Engineer: Which surface does the binder cover? The target is a putative gamma-glutamylcyclotransferase from Gammaproteobacteria.

Target sequence: MSAGDAVFVYGLLTLPEVVHAITGQRYSMRPASLADYKSYGLSQQPGDTPVPALTDCPGHLQHGQVLLDVLAPELDKLDFFEELDSGLYLRQKVRVQSQGVWLDAWCYTAGPALLPYLAGEWSLQQVSEQQKKYLITQLIPSMLTTYHNLHGRCGTKAKASPLSED

Starting binder, a 79-residue minibinder: GALIFQMFAARMLRIAERARAKGFSEEEVLDIAFEAARAVYDNMPPEQKRVLRRYFGRHHHHHDEDEDLRELLRRIFRR

Modelled complex:
Amino acid sequence: MSAGDAVFVYGLLTLPEVVHAITGQRYSMRPASLADYKSYGLSQQPGDTPVPALTDCPGHLQHGQVLLDVLAPELDKLDFFEELDSGLYLRQKVRVQSQGVWLDAWCYTAGPALLPYLAGEWSLQQVSEQQKKYLITQLIPSMLTTYHNLHGRCGTKAKASPLSED
Amino acid sequence: GALIFQMFAARMLRIAERARAKGFSEEEVLDIAFEAARAVYDNMPPEQKRVLRRYFGRHHHHHDEDEDLRELLRRIFRR
């Protein structure tokens, strides 16, 4: 049986409740580090909740978490979450170290258009409890509604006649 | 300003890309993207709403913002 993929996270996805809200799953999460990358805040960003972006930074050690055994359907939801929020992130494979072990993991990084807007530091302390609650109860459910419209409605809605709506 | 619009437009284009890959018509693509755009817009702070409104058409000052958003999406998708 194939194991899922590892995903290195350093922003809002370090919150298990956020990952659960997006994917419906709970993952084993371990401390991890990624060499030669640094996370930044954004000088402008859509929405009220501050988010980071990660890019190359030779000599820097970026701390975060690694999610283990993320299967393809859940990875697609994480991809949608990252694209829905910014549309300017990329996903690439990186080598991370977790508790003395090296592993390959997916990582969301800043795309070229985002680079001019990287500014300052980002930390979870910038995200209030009220913002976390709003993210989980409003923003993520809205994103999932769009996701389900894309994946469930086309096949059924396009084929259904108006007379069979009940 | 420019990043707010750029991120909004990029997000809507990626939704459109996914919808087209699933075989949705352009009318269906617009409807799906509009529901996402409405949710994003409704949750923007007032300052960001003002930035996005700069990209609405010039003749709508009576704030039928749903139609303004649909027209904005049509312009984004025609590019």

Analyst: It covers the target's Q44 to G47 loop, the stretch from F80 to L88, and a helical face including Y134, T146 and L150. All structures and binding effects here come from computational prediction, not laboratory measurement.

Engineer: The first replacement is M7->I. In the binder's first helix, M7 rests against the target's P46, S86 and L88. Does this candidate gain or lose predicted affinity?

Analyst: It loses predicted affinity. Isoleucine keeps P46 and L88 but misses S86, probably because its shorter, branched side chain has less reach.

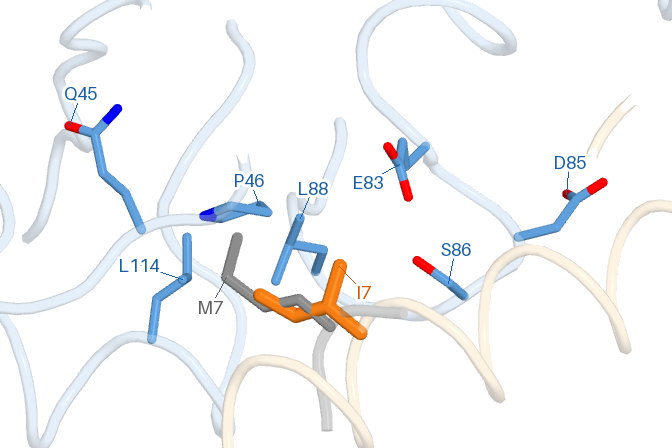
M7->I near the target's P46, S86 and L88, with the old side chain gray, the new one orange and target residues blue. Only one of the repeated predictions is pictured each time, with dashes for its possible hydrogen bonds; the description keeps to bonds found in a majority of the models.

Engineer: In the second helix, A36 touches the target's T146. Does A36->L reduce predicted affinity?

Analyst: No, it seems to increase, and this becomes the working design. Leucine keeps T146, adds a backbone hydrogen bond with it and reaches the target's M143. It likely fills nonpolar space that alanine leaves empty.

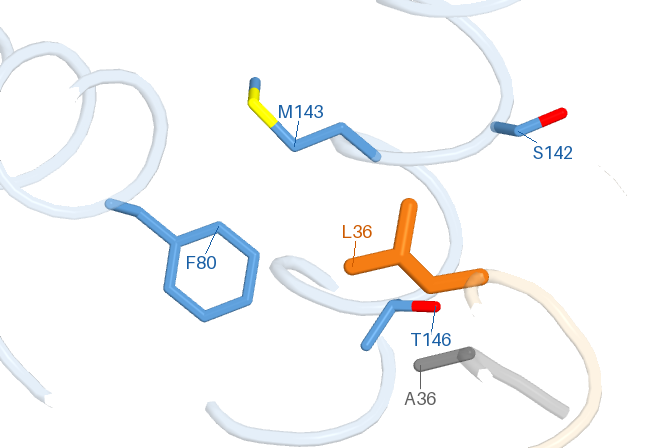
A36->L beside the target's M143 and T146.

Engineer: Q48, in the third helix, lies against the target's P46 and G47 and hydrogen-bonds to the backbone of Q45 and G47. Is Q48->N a predicted improvement?

Analyst: No, a step backward. Asparagine bonds to the backbone of Q45 and P46 but loses the packing. Being one carbon shorter, it probably cannot do both jobs.

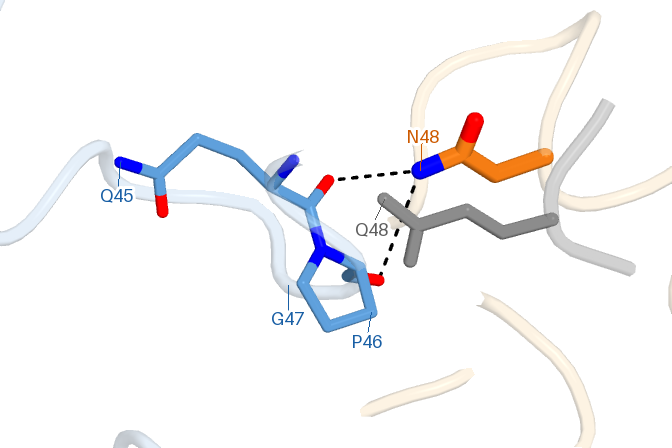
Q48->N beside the target's Q45, P46 and G47.

Engineer: L3, in the first helix, contacts the target's Q44 and Y117. Would L3->F give me a better binder?

Analyst: Yes, a better one by prediction, so F3 joins L36 in the working design. The ring keeps both contacts and adds the target's P46 and A113. Its broad face plausibly covers more of this patch.

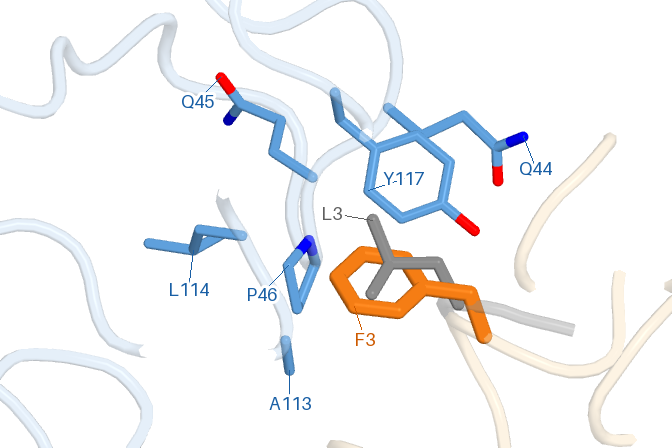
L3->F among the target's Q44, P46, A113 and Y117.

Engineer: R11, in the first helix, forms a salt bridge with the target's E83. What does R11->E do to predicted affinity?

Analyst: It falls sharply. The model cannot place this candidate with confidence, so there are no new contacts to describe. Putting a negative charge opposite E83 presumably turns attraction into repulsion.

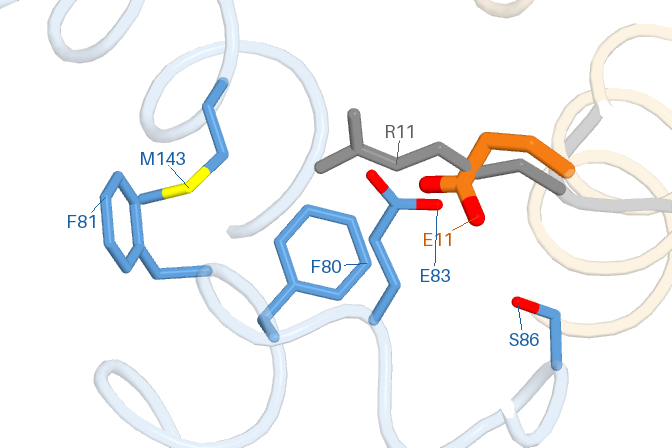
R11->E laid onto the earlier design's pose, near the target's E83.

Engineer: One turn along, I15 nestles against the target's F80, T146 and L150. Does I15->Q weaken predicted binding?

Analyst: Yes, it seems much weaker. Glutamine only grazes the target's E83 and L150. A polar amide is probably a poor match for this largely hydrophobic patch.

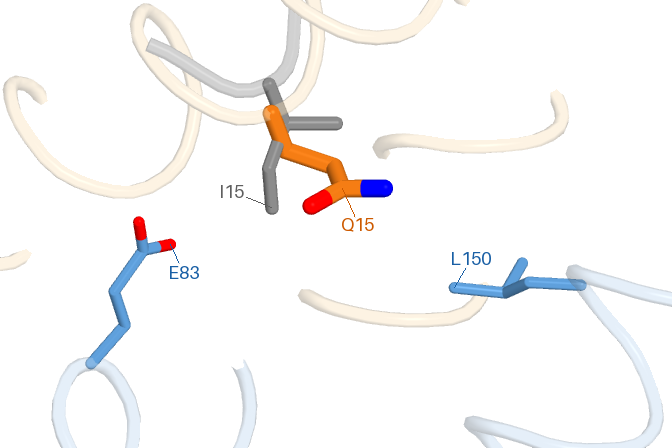
I15->Q near the target's E83 and L150, with the old binder laid onto the new pose.

Engineer: Next come E35->Y and N43->F together, both in the second helix. E35 hydrogen-bonds to the target's S142 and touches S142 and T145, while N43 leans on its Y134. Is the pair a predicted improvement?

Analyst: No, a long step backward. Y35 retains only T145, while F43 keeps Y134 and adds the target's G47 and L139. Losing the S142 bond may matter, but neither replacement can be blamed individually.

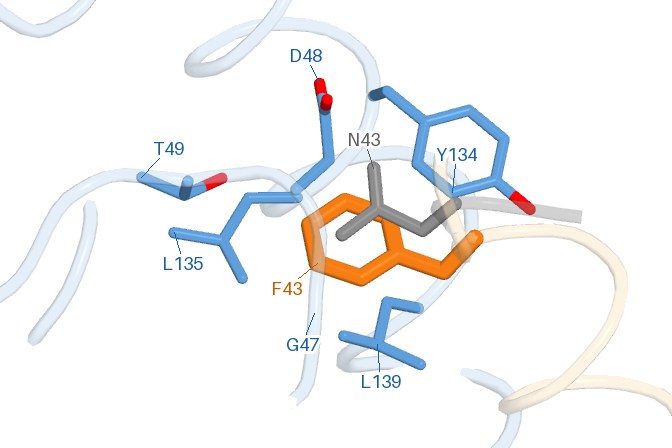
N43->F near the target's G47, Y134 and L139.

Engineer: Would N43->K alone, at that same contact with the target's Y134, give me a better binder?

Analyst: No, the prediction is a much worse one. Lysine still touches Y134, though the binder's F3 and R14 slip from the target's P46 and S86. The contacts do not explain so large a drop.

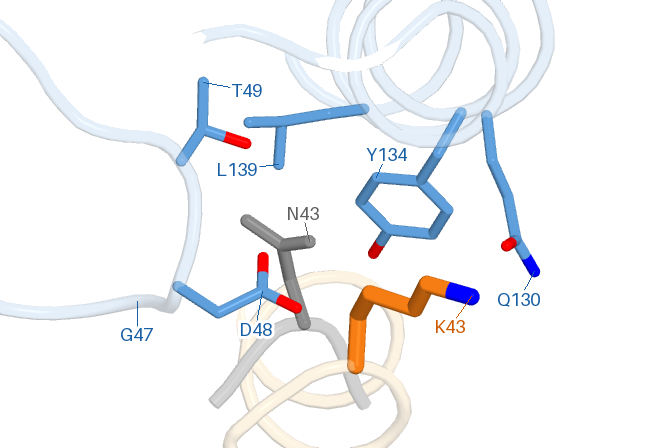
N43->K near the target's D48, Y134 and L139.

Engineer: Now E35->Q with Q48->S. E35 holds the target's S142 and T145, and Q48 holds its Q45 to G47 loop. Is affinity expected to rise or fall?

Analyst: It is expected to fall. Q35 only brushes the target, and S48 keeps just the bond to the Q45 backbone. Either loss could contribute, and the second echoes the earlier shortening of Q48.

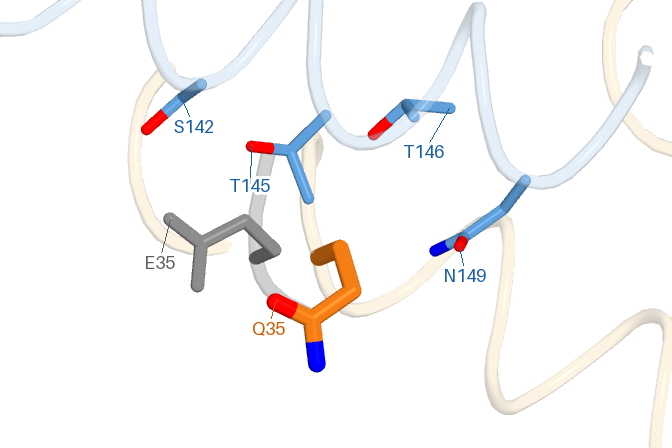
E35->Q beside the target's S142, T145 and T146.

Engineer: In the working design, R14 in the first helix touches the target's D85 and S86, and L36 touches its M143. Does R14->Q with L36->F reduce predicted affinity?

Analyst: Yes, it seems to decrease. Q14 hydrogen-bonds to the D85 backbone but leaves S86, and F36 spreads over the target's L139, S142 and M143. The binder's F3 and M7 both lose the target's A113, suggesting a shift that either replacement might cause.

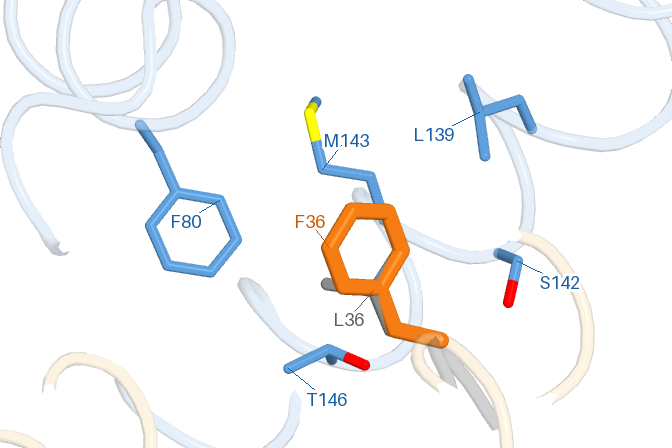
L36->F near the target's L139, S142 and M143.

Engineer: Consider F3->L with F24->K. F3 covers the target's Q44, P46, A113 and Y117, while F24, in a binder loop, skims its N149 and R153. Does the model see an improvement?

Analyst: No, a large setback. K24 gains a hydrogen bond to the N149 backbone, but L3 gives up P46 and A113. That fits the earlier preference for phenylalanine at position 3, though K24 may share responsibility.

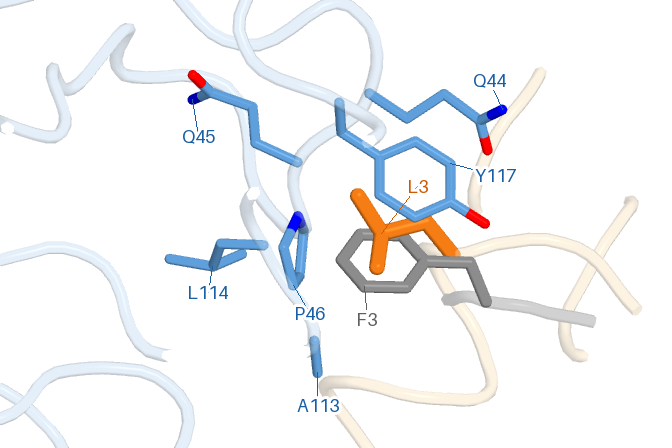
F3->L among the target's Q44, P46, A113 and Y117.

Engineer: Would L36->F by itself, where leucine meets the target's M143, make a better binder?

Analyst: No, a worse one in the model. The ring again reaches L139, S142 and M143, but the binder's I15 loses the target's F80 and its E35 loses T145. The extra bulk may displace neighboring contacts.

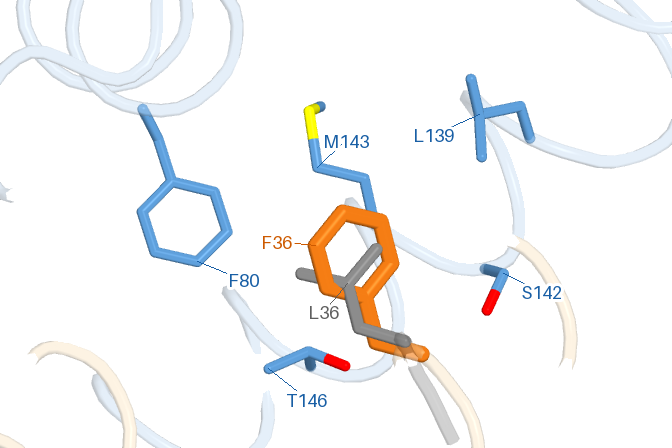
L36->F near the target's F80, S142 and M143.

Engineer: R18, in the first helix, makes a salt bridge to the target's D85, hydrogen-bonds to H151 and touches L150. Pair R18->Q with L36->K, at the M143 contact. Is predicted affinity gained or lost?

Analyst: A great deal is lost in the prediction. Q18 keeps L150 and hydrogen-bonds to D85, while K36 makes only glancing contact with the target's E83 and T146. A charge probably suits that nonpolar site poorly, but the two effects are not separated.

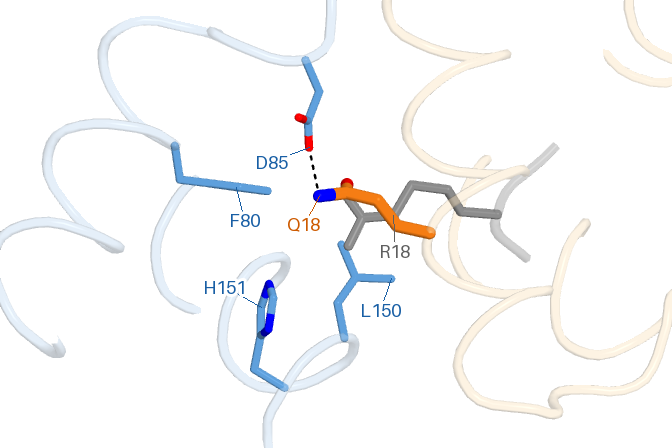
R18->Q near the target's D85, L150 and H151.

Engineer: Does L36->I, again starting from leucine against the target's M143, lower predicted affinity?

Analyst: Yes, it seems to drop steeply. Isoleucine touches the target's L84 and T146 instead of M143, and the binder's F3 and M7 lose A113. The two isomers are similarly hydrophobic, so shape is the likely cause: isoleucine branches nearer the backbone.

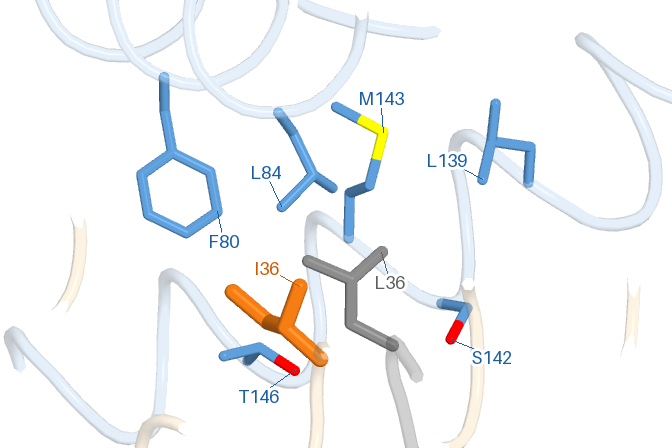
L36->I near the target's L84, M143 and T146.

Engineer: M7 now touches the target's P46, L88 and A113, and R18 still engages its D85, L150 and H151. Is M7->R with R18->Q a predicted improvement?

Analyst: Yes, an improvement, and both enter the working design. R7 keeps all three contacts and hydrogen-bonds to the side chain and backbone of the target's S86. Q18 has only a hydrogen bond to D85. Arginine's long stem may pack like methionine while its tip adds polar bonds, but neither replacement appears alone, so the credit belongs to the pair.

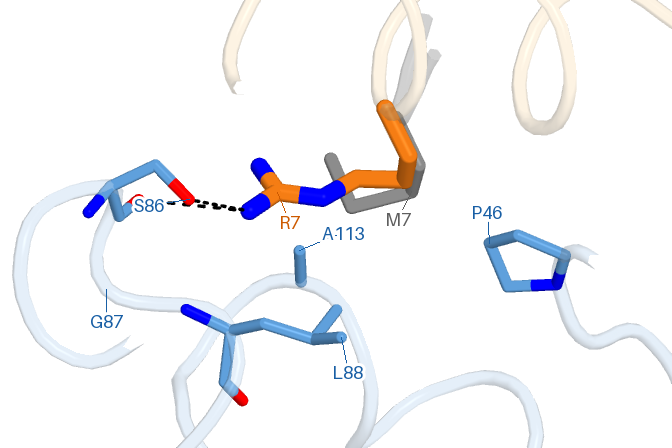
M7->R among the target's P46, S86, L88 and A113.

Engineer: F3 now contacts the target's Q44, A113 and Y117, and Q48 still grips its Q45 to G47 loop. Would F3->L with Q48->N give me a better binder?

Analyst: No, a far worse one is predicted. L3 trades A113 for the target's L114, N48 keeps only its bond to the Q45 backbone, and the binder's R7 loses both bonds to S86. Earlier single changes favor the larger residue at each position, so both probably contribute.

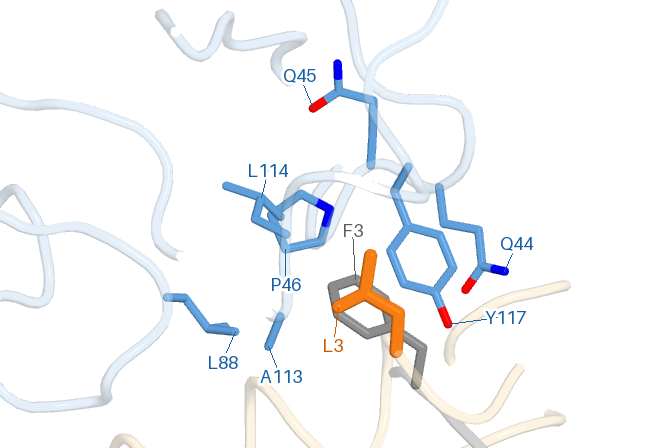
F3->L near the target's Q44, A113, L114 and Y117.

Engineer: Which design comes out best overall?

Analyst: The one carrying L3->F, M7->R, R18->Q and A36->L. It is predicted to bind far better than the start, with a confidently modelled interface.

Final sequence: GAFIFQRFAARMLRIAEQARAKGFSEEEVLDIAFELARAVYDNMPPEQKRVLRRYFGRHHHHHDEDEDLRELLRRIFRR

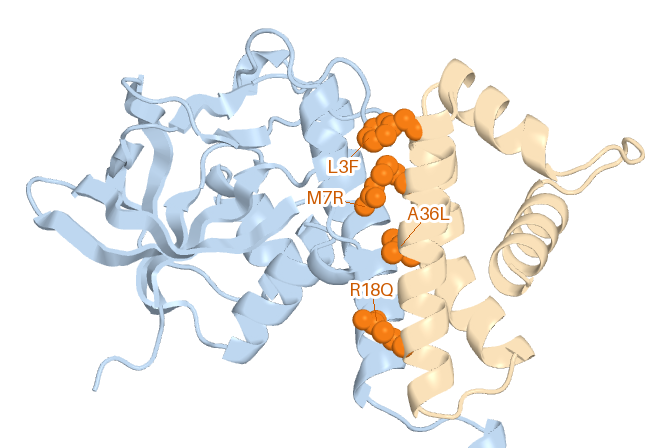
The whole final complex, with the target pale blue, the binder pale orange and side chains that differ from the start as orange spheres.

Engineer: What does this target want from a binder?

Analyst: The predictions favor well-fitted nonpolar side chains at three binder positions: phenylalanine at 3 against the target's A113 and Y117, isoleucine at 15 against F80 and L150, and leucine at 36 against M143 and T146. Among polar contacts, they favor a positive charge at 11 facing the target's E83, and glutamine at 48 reaching the backbone of its Q45 and G47. Binder R7, bonded to the target's S86, is supported only together with Q18. Keeping the binder's N43 also looks preferable, while the case for its R14, F24 and E35 rests on paired replacements.

The predictions argue against an acid at 11, a polar residue at 15, lysine at 43, shorter side chains at 7 or 48, and isoleucine or phenylalanine at 36. Touching more target residues is not enough if neighboring contacts slip in exchange.